Client: The target is a bacterial DUF2442 domain-containing protein: MLHLIKQINRVEPFKLNVLFNTGETKTVDLNQKLIDWSRSENSKFKDLLNPDYFMTVKLNTDLETVYWDNGIDFCPDSLYDWGK

My starting antibody Fv, numbered sequentially along each chain, is: VH: EVQLLESGGGLVQPGGSLRLSCAASGFTFSKYAMMWVRQAPGKGLEWVSSIDAEGHVRFYADTVKGRFTISRDNSKNTLYLQMNSLRAEDTAVYYCARALGKDSPELSYWGQGTLVTVSS VL: QSALTQPASVSGSPGQSITISCTGTSSDVRISNSVSWYQQHPGKAPKLMIYDVSKRPSGVSNRFSGSKSGNTASLTISGLQAEDEADYYCSSSADVSVYVFGTGTKVTVL

Structure prediction before any mutation:
Amino acid sequence: MLHLIKQINRVEPFKLNVLFNTGETKTVDLNQKLIDWSRSENSKFKDLLNPDYFMTVKLNTDLETVYWDNGIDFCPDSLYDWGK
Amino acid sequence: EVQLLESGGGLVQPGGSLRLSCAASGFTFSKYAMMWVRQAPGKGLEWVSSIDAEGHVRFYADTVKGRFTISRDNSKNTLYLQMNSLRAEDTAVYYCARALGKDSPELSYWGQGTLVTVSS
Amino acid sequence: QSALTQPASVSGSPGQSITISCTGTSSDVRISNSVSWYQQHPGKAPKLMIYDVSKRPSGVSNRFSGSKSGNTASLTISGLQAEDEADYYCSSSADVSVYVFGTGTKVTVL
């Protein structure tokens, strides 16, 4: 099933609360995933481990995805599966 | 034998949309990160977008973020690039490339490329 | 678009050695510990020749060697042959989240 992000309701370090196209609202905790994905000093995932930078997440209303200015985007289907 | 075959290129007007596909065979597709790399006529290589092996995380060059979406369907062994709001500077041969491993970004296999021309 | 700097062209006679440089251009576009080199013949897709600074994929001749010093990576082709005439690109990336290519070097065999 294809999921899309309709709205970002709340952002906390390192959690997203988002509304999906299914009408469901879920909270996704990315903390451990970001730690696991941070592989080198130059990894863009390390930027997201900065709480102030994490808070700058944006919604792309045309593509219906979340993203950061450094180019990182998480697949909405993955956020849905991870969310609670 | 590892094979990557791009398709979906063509002529499109500025502001238009196009979807590229890359059919993969000869390896376990779901074990490898994938990339799109483009090359404008007579120019060098430019990285466009990457996606991890499982399709969880996607990365975009500054020149395309907000306009292009990379995706993959591991059940169909296919990589995709959705290109929206196309501009003349997007004119290029688009290569599908497989990383050396799921964590190693070196591009060990490349397709033959598909040409995208954005012109009035 | 930021890119790693390479010389536009390098030439040599058969049997000679040539070296292609690849240099970072800023603090944000620099040589990391994960440097690759790609060979591209006219009309063909690129081929990976060197990865991880100095490692060769299976099937790549030991005439190709790579090295790195500071913010400069180098590709050396020894025993230059006619089939080595191609465009060569360096790239630098620590993982799939950042990827940059060099400007490209045309190698001519005289």

How does it sit?

Consultant: Every structure and binding outcome here is computed, not measured. Heavy CDR-H2 and the adjoining framework lie along a target strand, with His56, Arg58 and Tyr60 making backbone hydrogen bonds to target Cys75, Asp73 and Gly71. Heavy Arg58 also forms a salt bridge with Asp73, and heavy Val57 and Phe59 meet hydrophobic side chains. Light Val98 rests on target Lys44.

Client: What does asparagine in place of heavy Val57 do?

Consultant: Predicted binding is reduced. Valine nestles against target Trp37, Phe45 and Phe74, while the variant has no reliable pose. A polar amide probably suits that aromatic cluster poorly.

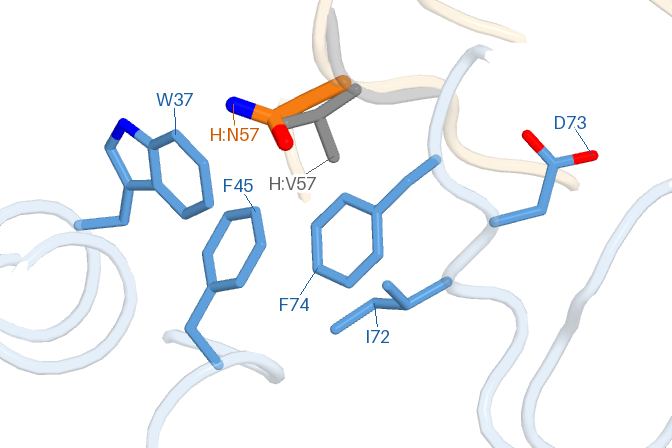
Heavy Val57 to asparagine near target Trp37, Phe45 and Phe74, with the old side chain gray, the new orange and target residues blue. In every panel, a dashed line is a polar contact in that particular model; a bond that most other predictions lack is treated as absent in the text.

Client: And threonine in place of heavy Gly55, with isoleucine in place of heavy His56?

Consultant: This variant is predicted to bind worse and cannot be placed confidently. Glycine only grazes target Cys75 and Ser78, but histidine hydrogen-bonds to Ser78, which isoleucine's side chain cannot do. Either substitution could be responsible.

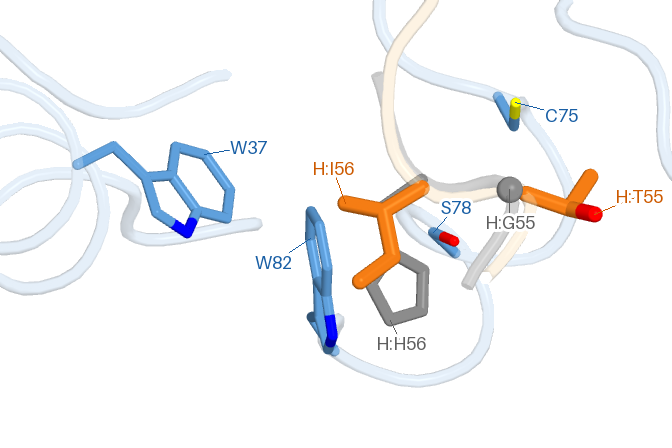
Threonine at heavy 55 and isoleucine at heavy 56, with target Cys75, Ser78 and Trp82.

Client: What about threonine in place of both light Ser97 and Val98?

Consultant: Predicted binding is improved, making this the parent. In CDR-L3, Ser97 hardly reaches the target, whereas Thr97 hydrogen-bonds to the Lys44 backbone and packs against Lys44 and Phe45. Position 98 shifts from Lys44 to Asn42. Threonine's combination of hydroxyl and methyl may suit this partly polar surface, though the credit belongs to the pair.

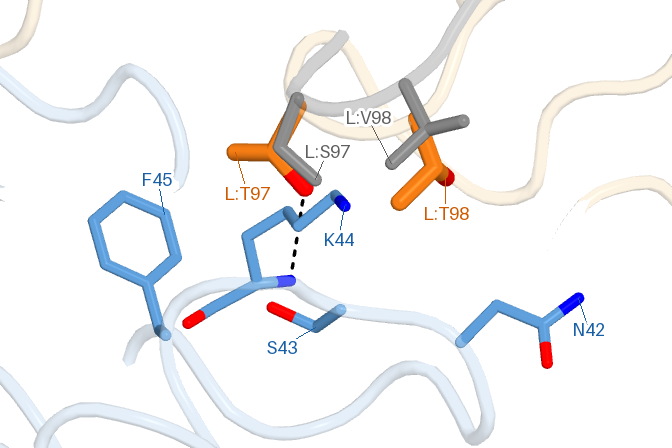
Threonines at light 97 and 98, with target Asn42, Lys44 and Phe45.

Client: Valine in place of heavy Phe59?

Consultant: It is predicted to bind far better and is carried forward. Both side chains touch target Ile72, but now light Thr97 reaches Ile72 too. The smaller residue may leave room for the light loop to settle.

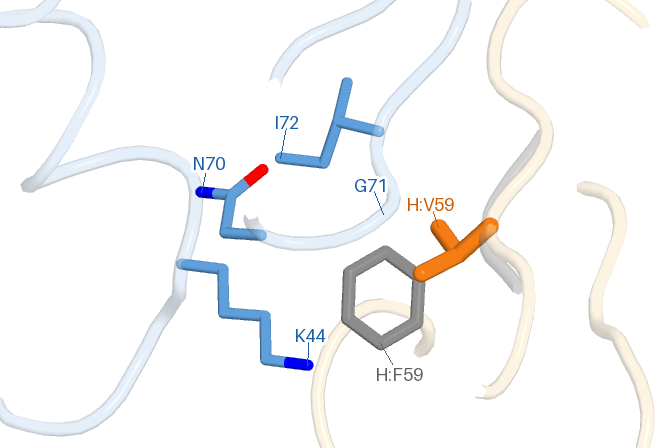
Heavy Phe59 to valine, with target Lys44, Gly71 and Ile72.

Client: Glutamate in place of light Asp95?

Consultant: Predicted binding is sharply reduced. Either acid touches and hydrogen-bonds to target Ser43, but light Thr97 loses Ile72. The extra methylene may displace the loop, although the contacts hardly explain so large a drop.

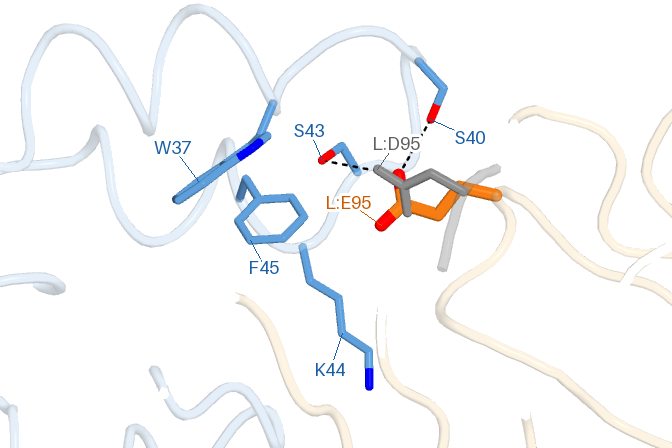
Light Asp95 to glutamate, with target Ser40, Ser43 and Lys44.

Client: Suppose asparagine in place of heavy Val57 comes with proline in place of heavy Arg58?

Consultant: The pair is predicted to bind far worse, with no dependable pose. Beyond giving up valine's aromatic packing, it removes arginine's charge and backbone NH, both suited to pairing with target Asp73. Proline's own share is unknown.

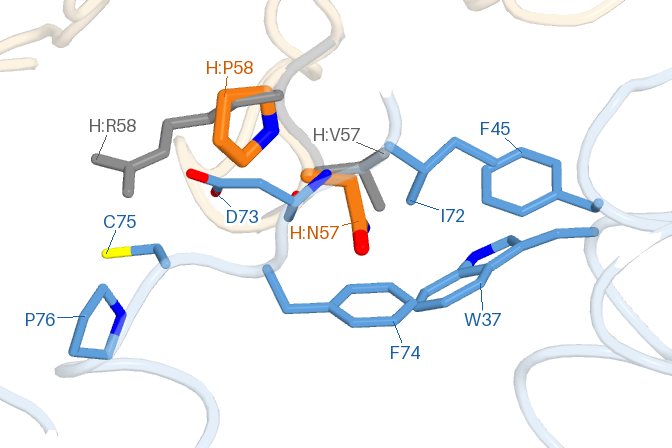
Asparagine at heavy 57 and proline at heavy 58, laid onto the parent's pose near target Phe45, Asp73 and Phe74.

Client: How about proline in place of both heavy Gly55 and light Thr98?

Consultant: Predicted binding is greatly reduced. Heavy Pro55 gains packing on target Cys75 and a backbone hydrogen bond to Ser78. However, light Pro98 keeps only Lys44, dropping Ser43, while light Thr97 loses its hold on Lys44 and light Ala94 leaves Asn42. Proline may distort CDR-L3, but neither substitution is isolated.

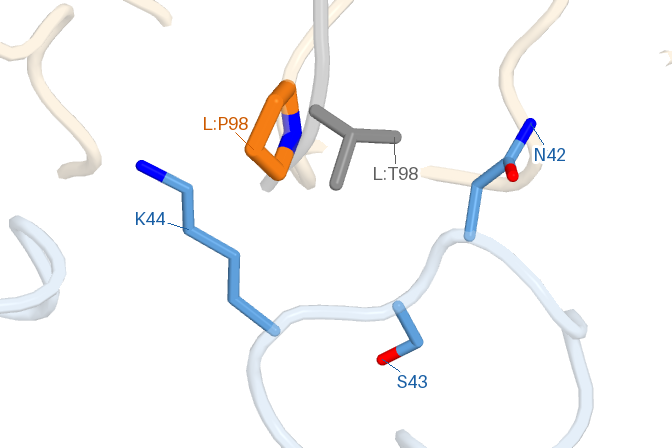
Light Thr98 to proline, with target Asn42, Ser43 and Lys44.

Client: What if we restore phenylalanine in place of heavy Val59 and serine in place of light Thr97?

Consultant: That variant is predicted to bind much worse. Phenylalanine touches target Phe45 as well as Ile72, but serine gives up threonine's hydrogen bond and packing, and light Asp95 no longer packs on Ser43. This fits the idea that a small heavy 59 lets light Thr97 fill the space.

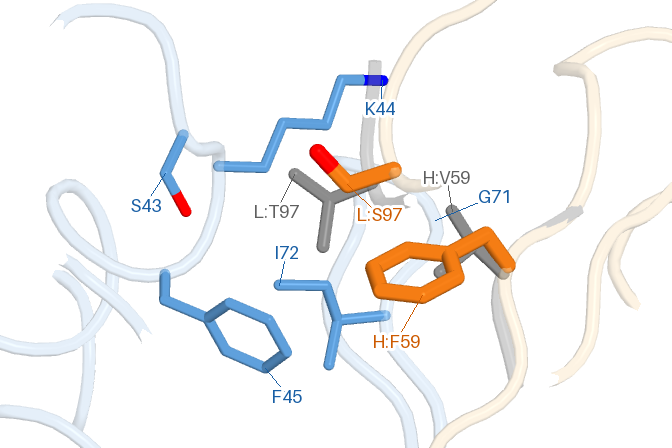
Phenylalanine at heavy 59 and serine at light 97, with target Lys44, Phe45 and Ile72.

Client: Tyrosine in place of heavy His56?

Consultant: Predicted binding is reduced. The backbone bond to target Cys75 and the packing on Trp82 survive, but both the hydrogen bond and packing with Ser78 disappear. Histidine's compact ring probably positions a polar atom where tyrosine cannot.

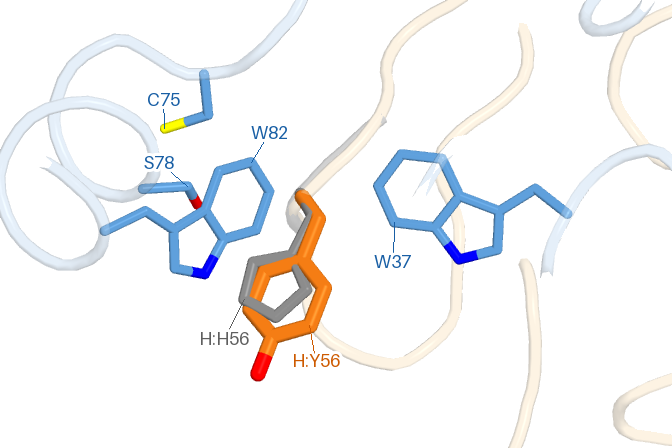
Heavy His56 to tyrosine, with target Cys75, Ser78 and Trp82.

Client: Glycine in place of light Arg30, together with threonine in place of light Asp95?

Consultant: Together they are predicted to bind far worse. Arg30, in CDR-L1, loses its hydrogen bond to target Asn42, and position 95 trades its bond to Ser43 for a faint touch on Ser40. Light Thr97 also releases Lys44, and heavy Tyr60 stops packing on Asp73. Removing two polar anchors plausibly loosens the wider interface.

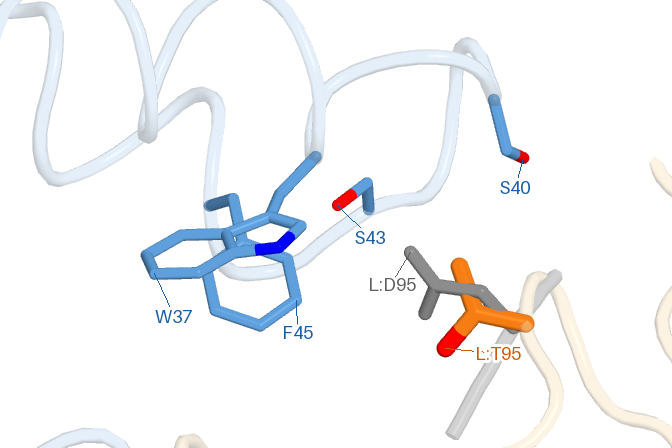
Light Asp95 to threonine, with target Ser40, Ser43 and Phe45.

Client: Phenylalanine in place of heavy Gly55, plus aspartate in place of heavy Val59?

Consultant: Predicted binding is severely reduced, and the pose is uncertain. A charge replacing valine beside hydrophobic target Ile72 could be costly, as could a bulky ring replacing glycine near Cys75 and Ser78.

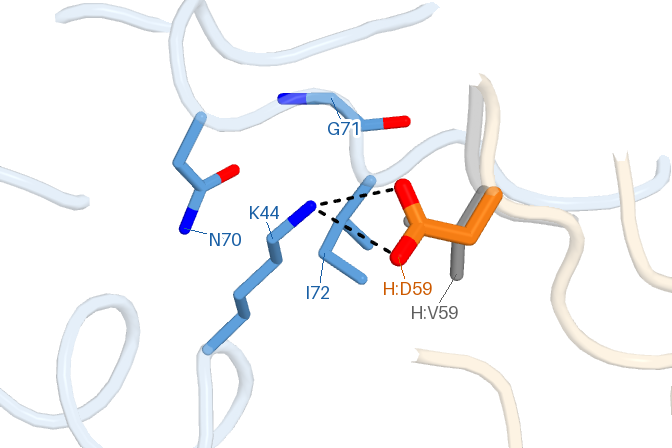
Heavy Val59 to aspartate, with target Lys44, Gly71 and Ile72.

Client: Aspartate in place of heavy Tyr32?

Consultant: This is predicted to bind better and becomes the parent. Neither residue at this CDR-H1 position touches the target consistently, and elsewhere light Thr98 loses its packing on Lys44. The contacts do not explain the gain.

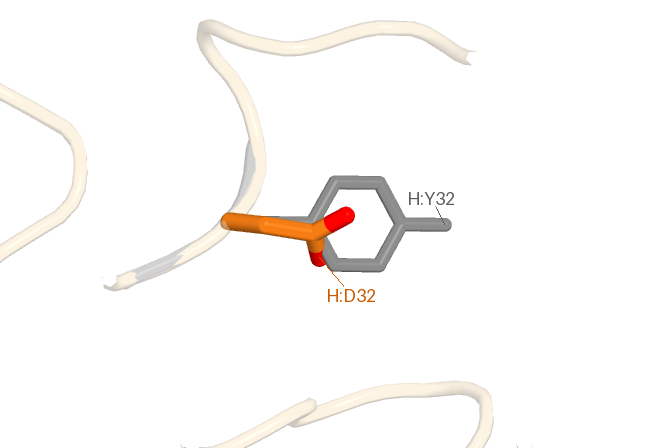
Heavy Tyr32 to aspartate, with no target residue close enough to draw.

Client: Leucine in place of heavy Gly55, with phenylalanine in place of heavy His56?

Consultant: Predicted binding is strongly reduced, and no trustworthy pose emerges. Phenylalanine keeps a ring but cannot form histidine's hydrogen bond to target Ser78, and leucine may crowd the loop.

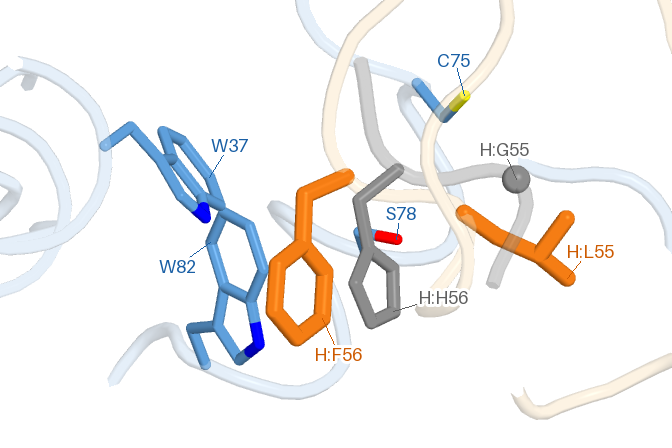
Leucine at heavy 55 and phenylalanine at heavy 56, with target Cys75, Ser78 and Trp82.

Client: Tyrosine in place of light Ile31, and threonine in place of light Ala94?

Consultant: The variant is predicted to bind worse. Tyrosine brushes target Glu41 where isoleucine has no lasting contact, threonine adds hydrogen bonds to Ser40 and Asn42, and light Ser27 now meets Asn42. Yet light Arg30 loses its bond to Asn42, so the new contacts may displace a more useful one.

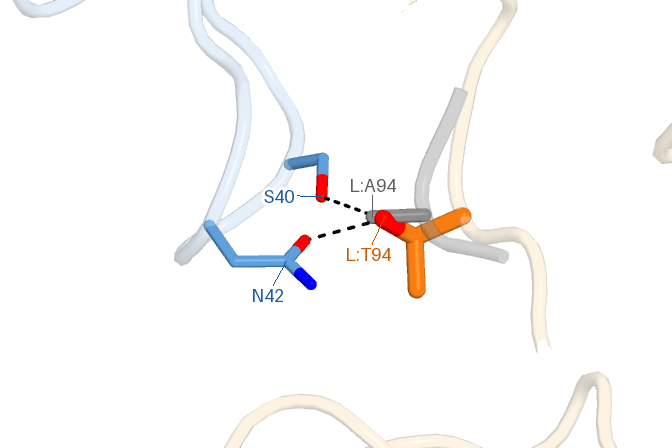
Light Ala94 to threonine, with target Ser40 and Asn42.

Client: Glutamine in place of heavy His56, and glutamate in place of light Thr98?

Consultant: Predicted binding is much reduced. Glutamine keeps the backbone bond to target Cys75 and packs against Ser78 and Trp82, but misses the Ser78 hydrogen bond. Glutamate only skims Asn42 and Lys44, whereas threonine rests against Asn42. Either loss could matter.

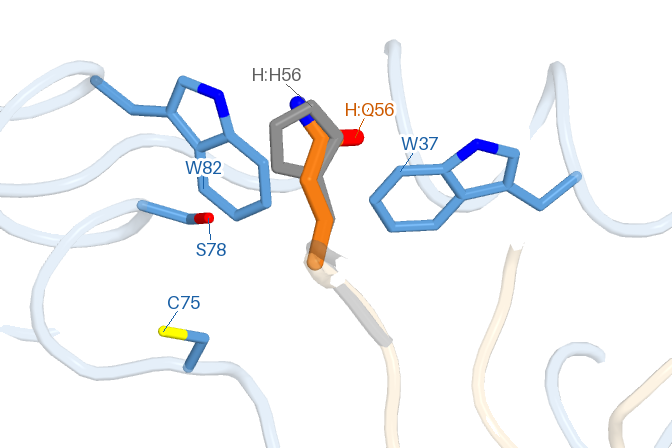
Heavy His56 to glutamine, with target Cys75, Ser78 and Trp82.

Client: And tyrosine in place of light Thr97?

Consultant: It is predicted to bind far worse. Threonine's contacts with target Lys44, Phe45 and Ile72 all vanish, and tyrosine finds no stable replacement. Light Arg30 also loses Asn42, though heavy Lys65 gains packing on Asp69. The ring is probably too large for this spot.

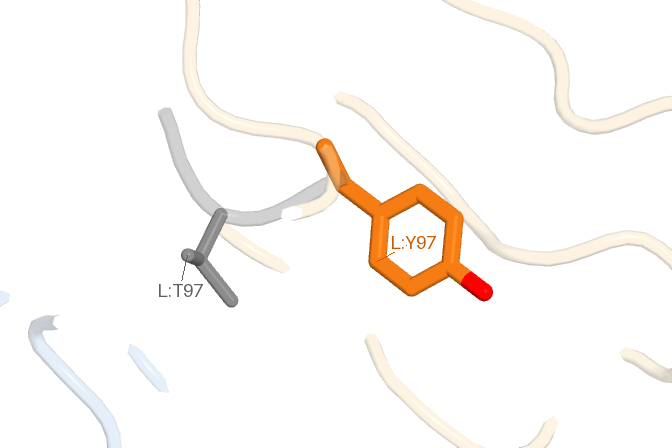
Light Thr97 to tyrosine, with the parent laid onto the variant's pose and no target residue close enough to draw.

Client: Which design comes out best?

Consultant: The one with heavy Asp32 and Val59 and light Thr97 and Thr98. It has a confidently modelled interface and is predicted to bind far better than the start: VH: EVQLLESGGGLVQPGGSLRLSCAASGFTFSKDAMMWVRQAPGKGLEWVSSIDAEGHVRVYADTVKGRFTISRDNSKNTLYLQMNSLRAEDTAVYYCARALGKDSPELSYWGQGTLVTVSS VL: QSALTQPASVSGSPGQSITISCTGTSSDVRISNSVSWYQQHPGKAPKLMIYDVSKRPSGVSNRFSGSKSGNTASLTISGLQAEDEADYYCSSSADVTTYVFGTGTKVTVL

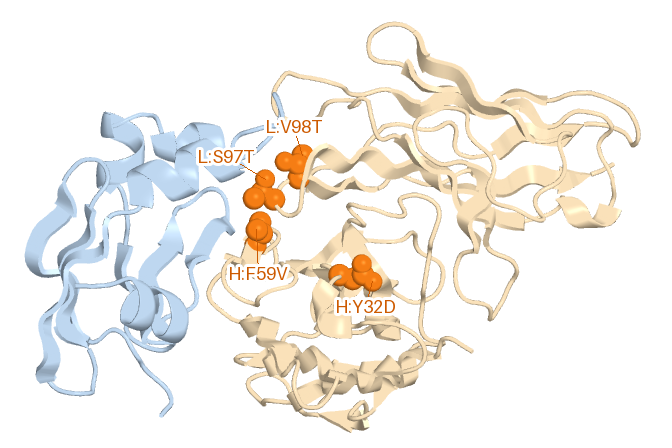
The final complex, with the target pale blue, the binder pale orange and the substituted side chains as orange spheres.

Client: So what does this target want?

Consultant: The predictions favor backbone pairing with target Gly71, Asp73 and Cys75, supported by three heavy side chains: histidine at 56 for Ser78 and Trp82, hydrophobic valine at 57 for the aromatic cluster, and positive arginine at 58 for Asp73. Heavy 59 does best small and nonpolar, apparently leaving room for light Thr97 against Lys44, Phase45's ring and Ile72. Target Asn42 and Ser43 suit the polar contacts of light Arg30, Asp95 and Thr98. Heavy Asp32 is favored for unexplained reasons.

They argue against a polar heavy 57, bulk at heavy 59 or light 97, a longer acid at light 95, and losing the Ser78 hydrogen bond. Keeping heavy Gly55 and avoiding proline in the contact loops look prudent, though that evidence comes only from paired substitutions.